# Fitting a nanobody to an acidic, aromatic helical face

How can a binder cover a surface that mixes carboxylates with aromatic rings? Charged groups need water or polar partners, while rings favor nonpolar cover. This is the problem posed by a helical site on a bacterial DUF2383 domain-containing protein.

Target sequence: MPSSREDVKTRIDAIEESYEFFLAYAAQGLTSDQGSKSGGQLRGFLSKTETALDGLRSAFDSLVAEESLKPSDTWSDVLEVLERDASATLATVRLVSVQEGISSQLIDNLNANIHFRALLTDLFLMDELIGA

Starting nanobody: QVQLVESGGGLVQAGGSLRLSCAASGLTFSKYNVGWFRQAPGKEREFVAAITILGRLKYADSVKGRFTISRDNSKNTQYLQMNSLKPEDTAVYYCAASGVSLRLNVVFETYWGQGTQVTVSS

Folding the sequences together gives this model.
């Protein structure tokens, strides 16, 4: 069974890798994800992002418990912020995912979305705090 | 035009150390996933280490605890410090940079250096 640390790291990796793909896709100037190889991969990364975000707070709660991270109420307070940012990002990603065509401009707007940016900042902080 | 230039390879005895360097021109390493791959004779090119765009460090299991990747943004250079070298570390080492994860099979371009030979004798 993967540890909670492995689960959290896997989720952070997935979000990071998806964000990097989104940056590259946004730079392509495509009017739609249909009819290109990168467009074919885009929806896979959107799905990977959704999967990584779903239950993200619970994965962190388990890590805090398993490793006895202290102070526990300070961790809980920050994880509430993470949960709000993750939930808002998930809603936005889902809205993008249901569009019939996904342009490079739409993904550029997703990349600039305030909730997505906040989530990435949260994850940078968390990744540093939990270490290797 | 993007160029990645490796240096620091050579012959070293088992248990020894080497430090590889890779200097970039035509791109800014801090805006890319950067890392190292290696290829031994008769084997596929394999991942060694990376620094992600988000600044996270990743290592292949076979090198964890022995190799350290680092980056000096002011010199636009990345480094691979290789300690406790073993004969199985013998390979051509390649510097790489990509706008996407170096471990993803995607359509976006990965930039490669020409490689530097590392030979570890017993």
């Amino acid at each position: 069974m993967p540890s909670s640390r492995e689960d959290v790291k896997t989720r952070i990796d997935a979000i990071e890798e998806s964000y990097e793909f989104f940056l590259a896709y946004a730079a392509q100037g495509l009017t739609s994800d249909q009819g290109s190889k990168s467009g074919g991969q885009l929806r896979g990364f959107l799905s990977k992002t959704e999967t990584a975000l779903d239950g993200l707070r619970s994965a962190f709660d388990s890590l805090v418990a398993e490793e006895s991270l202290k102070p526990s109420d300070t961790w809980s307070d920050v994880l509430e912020v993470l949960e709000r940012d993750a939930s808002a990002t998930l809603a936005t990603v889902r809205l993008v995912s249901v569009q019939e065509g996904i342009s490079s401009q739409l993904i550029d707007n997703l990349n600039a979305n305030i909730h997505f940016r906040a989530l990435l900042t949260d994850l940078f902080l968390m990744d540093e705090l939990i270490g290797a | 035009q993007v160029q990645l230039v490796e240096s620091g390879g050579g012959l070293v005895q088992a248990g020894g150390s080497l430090r590889l360097s890779c200097a970039a021109s035509g791109l800014t390493f801090s805006k890319y996933n950067v890392g190292w791959f290696r290829q031994a004779p008769g084997k596929e090119r394999e991942f060694v280490a990376a620094i992600t765009i988000l600044g996270r460090l990743k290592y292949a299991d076979s090198v964890k605890g022995r190799f350290t990747i680092s980056r000096d943004n002011s010199k636009n250079t990345q480094y691979l410090q290789m300690n406790s070298l073993k004969p199985e570390d013998t390979a051509v080492y390649y510097c790489a940079a990509s706008g996407v994860s170096l471990r993803l099979n995607v359509v976006f371009e990965t930039y490669w250096g020409q490689g530097t030979q590392v030979t570890v004798s017993s």

All structures and binding effects here are predictions from modelled interfaces, not measurements. Numbering is sequential along each chain, without an antibody scheme.

Initially, the binder's CDR1 and CDR2 loops face the target's acidic residues, while CDR3 reaches across to the target's Phe21 and Phe45. Each candidate is compared with the parent sequence, the best design so far.

## 1. G99R

What happens when arginine replaces glycine in CDR3?

Result: G99R is predicted to strengthen binding and enters the parent sequence. Both residues only graze the target's Glu20, so contacts do not explain the gain. Longer-range attraction to the acidic surface may contribute.

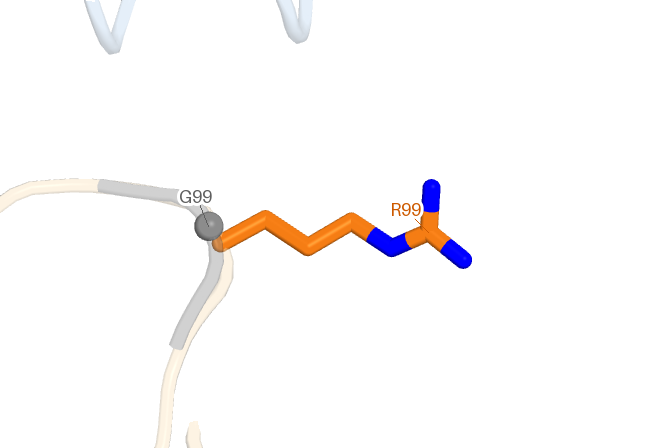
G99R, with no target residue near enough to draw; close-ups show old side chains in gray, new ones in orange and target residues in blue. Only one of the repeated predictions is pictured each time, with dashes for its possible hydrogen bonds; only those that persist from model to model count as bonds in the text.

## 2. V100N

How does an amide fare at the next CDR3 position?

Result: V100N is predicted to be deleterious. Asn100 rests on the target's Phe21 just as valine does, but a polar amide probably makes poorer cover for the ring.

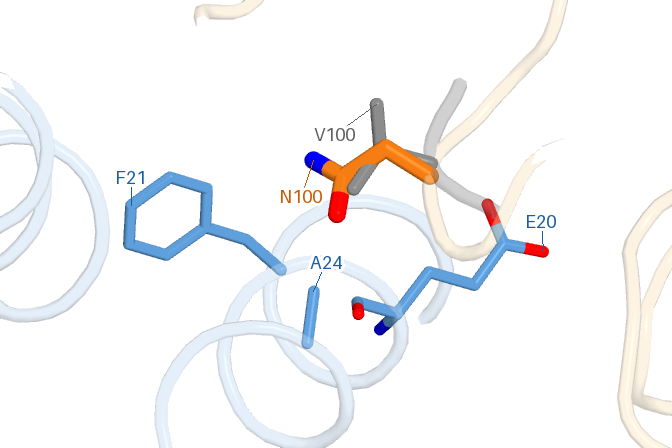
V100N beside target Glu20, Phe21 and Ala24.

## 3. V106T

What if a methyl group farther along CDR3 becomes a hydroxyl?

Result: V106T is predicted to stabilize the complex greatly and is carried forward. Val106 packs against the target's Gln41 and Phe45, whereas Thr106 lies against Phe21 and Phe45. Threonine keeps the branched shape and may sit better between the rings, though this small shift hardly explains so large a gain.

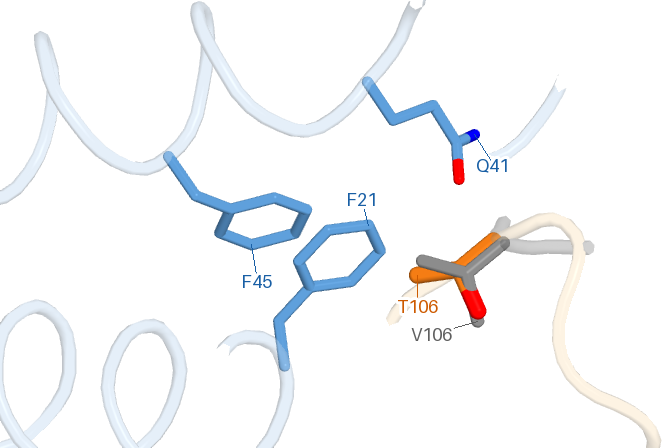
V106T with target Phe21, Gln41 and Phe45.

## 4. L104S

What does shrinking this CDR3 leucine to serine do?

Result: L104S is predicted to be neutral, and the parent sequence stays. Leucine's packing on the target's Glu17 and Phe45 dwindles to a brush with Glu17. The binder's Ser101 loses a hydrogen bond to Glu17, while its Asn105 backbone gains one to the target's Gln41. Leucine's packing appears dispensable.

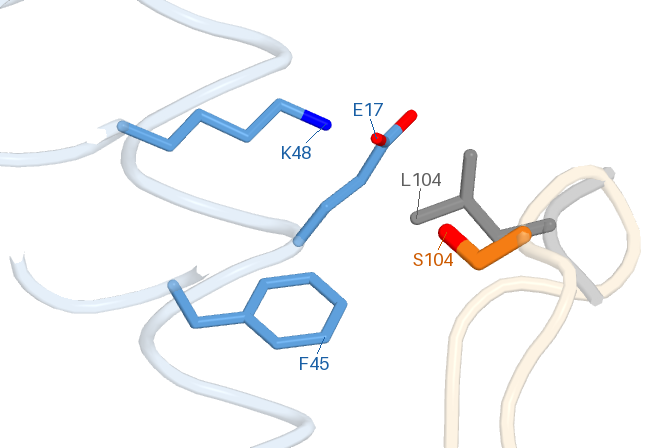
L104S near target Glu17, Phe45 and Lys48.

## 5. V107D

How does CDR3 respond to a carboxylate here?

Result: V107D is predicted to weaken binding severely. Val107 packs on the target's Lys37, Ser38 and Gln41 and makes a backbone hydrogen bond to Gln41; aspartate holds no lasting contact. The binder's Thr106 also leaves both rings, and its Arg103 replaces Lys58 as salt-bridge partner to the target's Glu17. The cost of stripping water from a carboxylate may displace the loop.

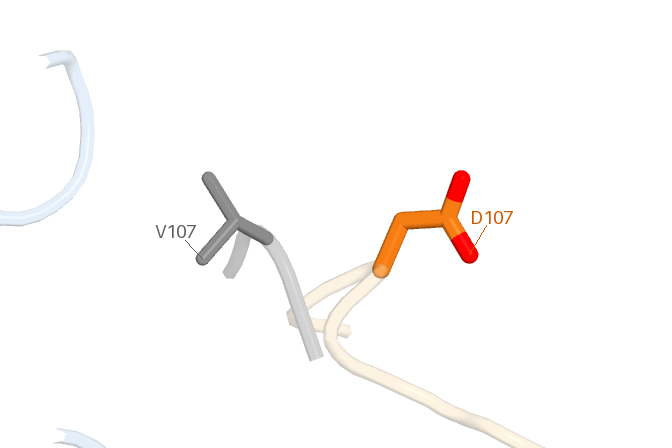
V107D, with the old binder laid onto the new pose and no target residue near enough to draw.

## 6. L104W

And if position 104 becomes tryptophan?

Result: L104W is computed to be unfavorable. Trp104 keeps leucine's packing partners, reaches the target's Lys48 and hydrogen-bonds to Glu17. The binder's Arg103 gains a salt bridge to Glu17, and its Asn105 a backbone hydrogen bond to Gln41. These additions leave the loss unexplained: a richer set of contacts need not make a better design.

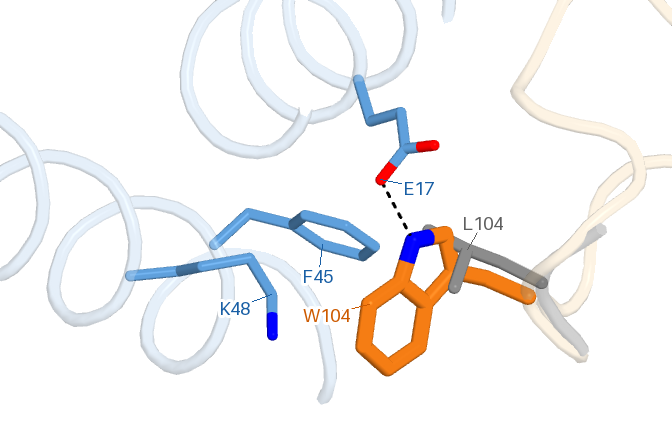
L104W near target Glu17, Phe45 and Lys48.

## 7. N33D and L104S

What happens when a CDR1 aspartate accompanies serine at 104?

Result: The pair is predicted to be beneficial, and both edits join the parent sequence. Asn33's hydrogen bond to the target's Glu20 gives way to a close approach of like charges. Ser104 repeats its earlier contact changes, and the binder's Lys58 loses its salt bridge to Glu17. Since L104S alone is predicted to be neutral, the gain seems to need N33D, alone or in combination, but the contacts do not say why.

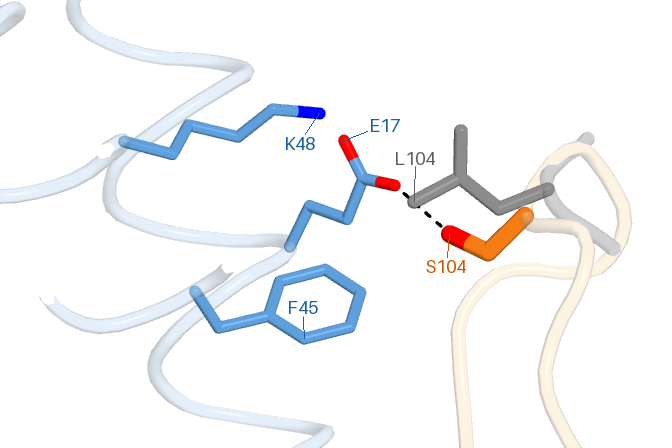
The L104S edit of this pair, with target Glu17, Phe45 and Lys48.

## 8. T106N

Does it matter which polar residue occupies position 106?

Result: T106N is predicted to destabilize the complex. Asparagine gives up threonine's packing on the target's Phe21 and Phe45 and merely skims Gln41. The methyl-bearing branch probably matters more than polarity alone.

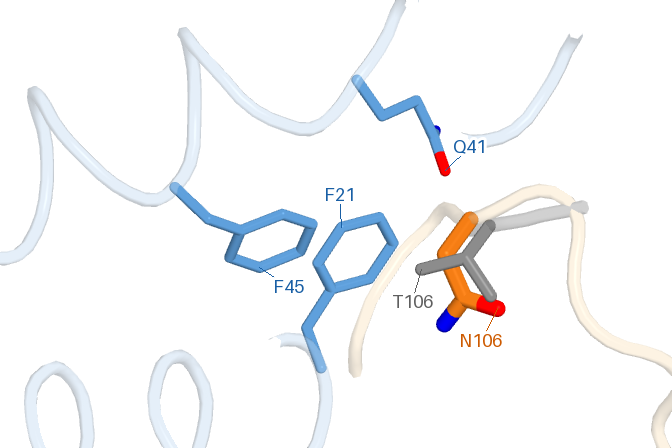
T106N with target Phe21, Gln41 and Phe45.

## 9. F108M

How does methionine compare with this CDR3 phenylalanine?

Result: F108M is predicted to be highly damaging. Met108 still meets the target's Phe21, Ala24 and Gln28 but loses Ser38. A flexible chain likely fills this space less well than a broad, rigid ring.

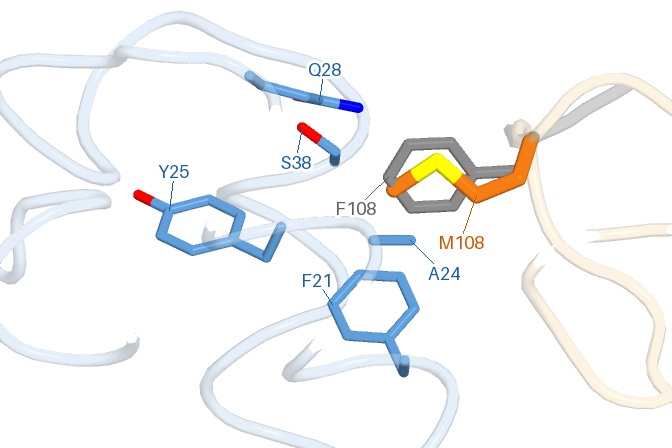
F108M among target Phe21, Ala24, Tyr25, Gln28 and Ser38.

## 10. D33S and V107T

What follows from placing hydroxyls in both CDR1 and CDR3?

Result: Together these edits are predicted to weaken binding. Ser33 removes the like-charge pairing with the target's Glu20 but finds no stable partner. Thr107 keeps the Lys37 packing and the backbone hydrogen bond to Gln41, yet loses Ser38. Either edit could be responsible.

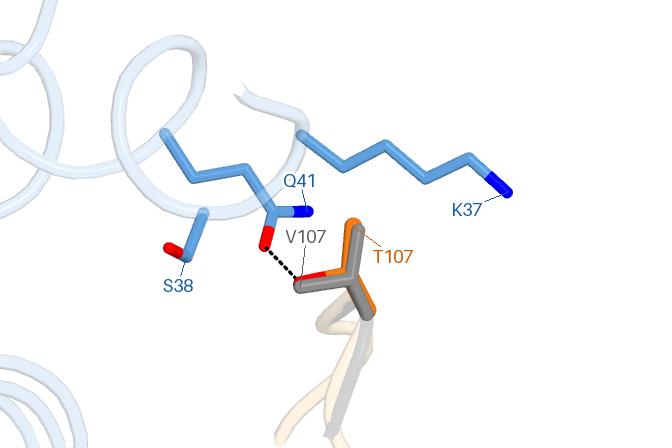
V107T beside target Lys37, Ser38 and Gln41.

## 11. V100G

What if position 100 has no side chain?

Result: For V100G, the computed effect is unfavorable. Valine's packing on the target's Phe21 disappears, and glycine may also loosen the loop. Together with V100N, this suggests that the position needs nonpolar bulk.

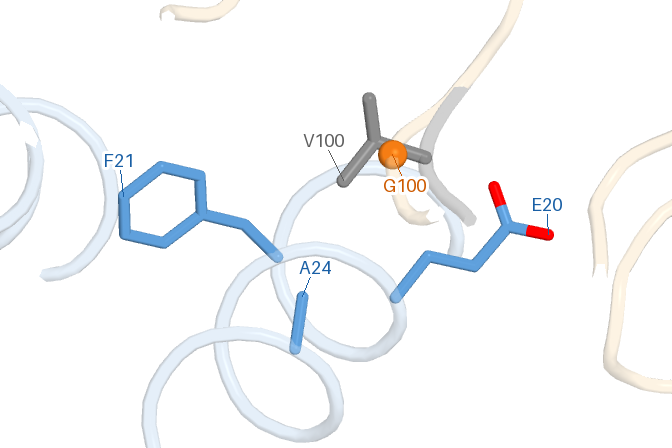
V100G beside target Glu20, Phe21 and Ala24.

## 12. R56T

How does threonine fare in place of this CDR2 arginine?

Result: R56T is predicted to be deleterious. Arg56 packs on the target's Glu16 and forms salt bridges with Asp13, Glu16 and Asp127. Threonine offers only a hydrogen bond to Glu16, presumably lacking the reach and charge to serve the whole cluster.

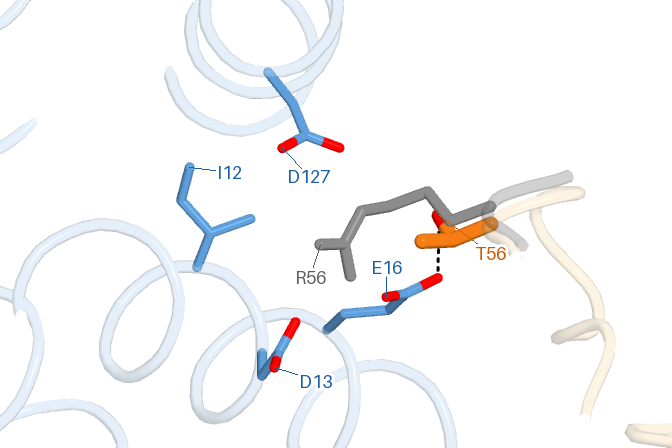
R56T with target Ile12, Asp13, Glu16 and Asp127.

## 13. R56A and T106K

What if a positive charge leaves CDR2 and another appears in CDR3?

Result: This candidate is predicted to destabilize the complex sharply. No reliable pose emerges, so its contacts are unknown. Alanine cannot make Arg56's salt bridges, and lysine may suit the target's Phe21 and Phe45 poorly, but the two effects cannot be separated.

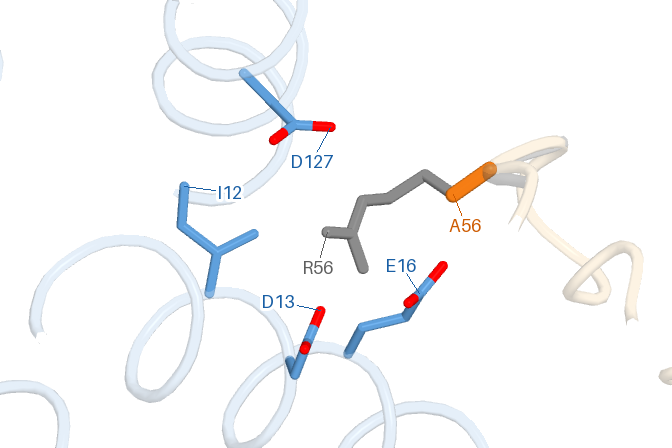
R56A with target Ile12, Asp13, Glu16 and Asp127, the variant laid onto the earlier design's pose.

## 14. T52D and S101D

What do aspartates do in CDR2 and CDR3 together?

Result: The combination is computed to be strongly unfavorable, and its placement is uncertain. In the parent sequence, Thr52 packs on and hydrogen-bonds to the target's Glu16, while Ser101 packs on Glu17 and makes a backbone hydrogen bond to Glu20. Charge repulsion is plausible at either position.

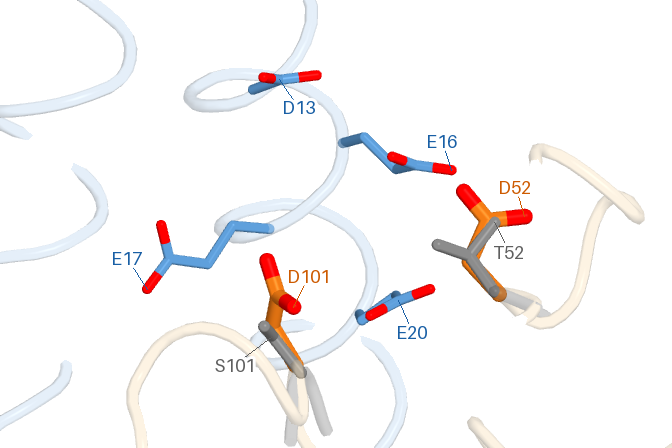
T52D and S101D with target Asp13, Glu16, Glu17 and Glu20, the variant laid onto the earlier design's pose.

## 15. L54I and V100I

How do two conservative changes to isoleucine fare?

Result: They are predicted to weaken binding greatly. Ile54 keeps the target's Glu16 and Tyr19 and adds Phe124; Ile100 keeps Phe21 and adds Glu20. However, the binder's Thr106 loses its packing on Phe21. The altered shapes may disturb the fit, though neither edit can be singled out.

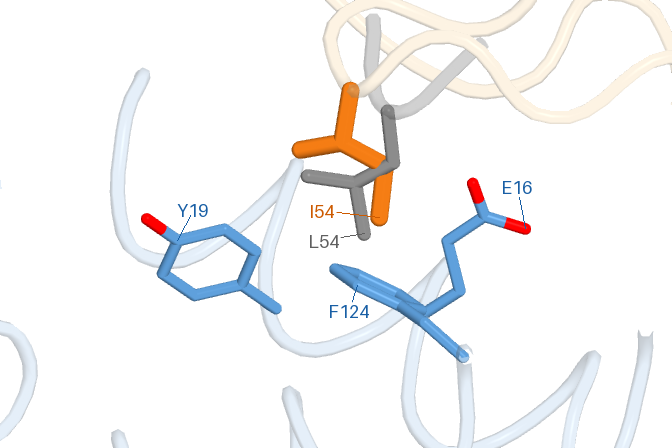
L54I with target Glu16, Tyr19 and Phe124.

## 16. L54K

What about lysine at this CDR2 position?

Result: L54K is predicted to be severely damaging, with no dependable pose. Leu54 packs against the target's Glu16 and Tyr19. Despite the nearby acid, this spot probably calls for nonpolar packing that lysine supplies poorly.

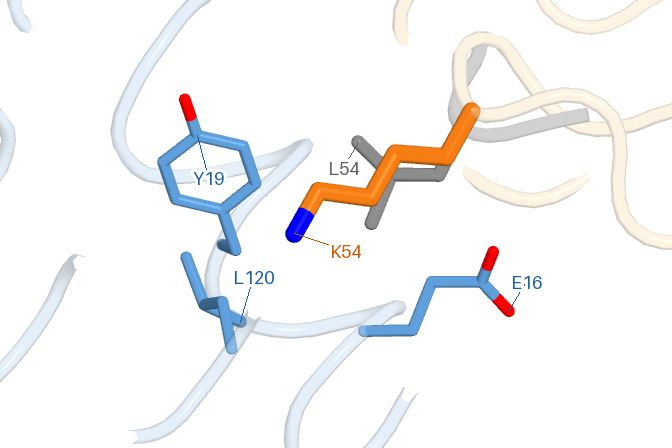
L54K with target Glu16, Tyr19 and Leu120, the variant laid onto the earlier design's pose.

## What this target wants from a binder

The best design is candidate 7, carrying N33D, G99R, L104S and V106T. Its interface is modelled with confidence, and it is predicted to bind far more strongly than the starting nanobody.

Final sequence: QVQLVESGGGLVQAGGSLRLSCAASGLTFSKYDVGWFRQAPGKEREFVAAITILGRLKYADSVKGRFTISRDNSKNTQYLQMNSLKPEDTAVYYCAASRVSLRSNTVFETYWGQGTQVTVSS

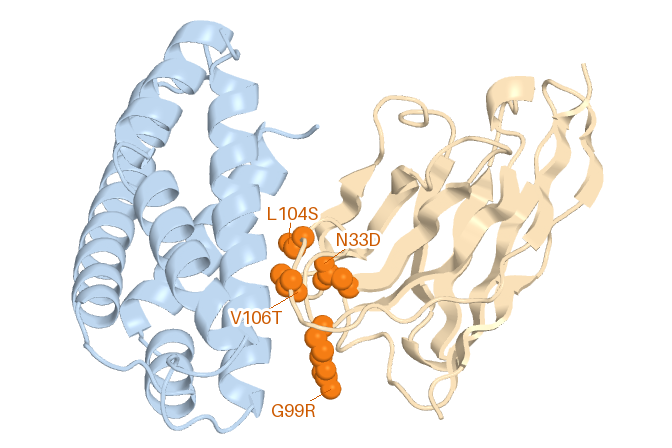
The final complex, with the target pale blue, the binder pale orange and side chains that differ from the start as orange spheres.

At the target's Asp13, Glu16 and Asp127, the predictions favor long, positive side chains. The binder's Arg56 serves this cluster, accompanied by Lys58, which is not itself varied. Beside them, the favored arrangement keeps neutral Thr52 and Ser101 and nonpolar Leu54.

Around the target's Phe21 and Phe45, the predictions favor closely fitted shapes from the binder: nonpolar Val100, branched Thr106 and aromatic Phe108, with Val107 against the target's Lys37 and Ser38. Binder position 104 can be small. Arg99 and, alongside Ser104, Asp33 are also favored, for reasons the contacts leave open.

The predictions argue against charge at binder positions 54 and 107, amides at 100 and 106, glycine at 100, tryptophan at 104, and giving up Arg56 or the ring at 108. They also disfavor paired aspartates at 52 and 101 and paired isoleucines at 54 and 100.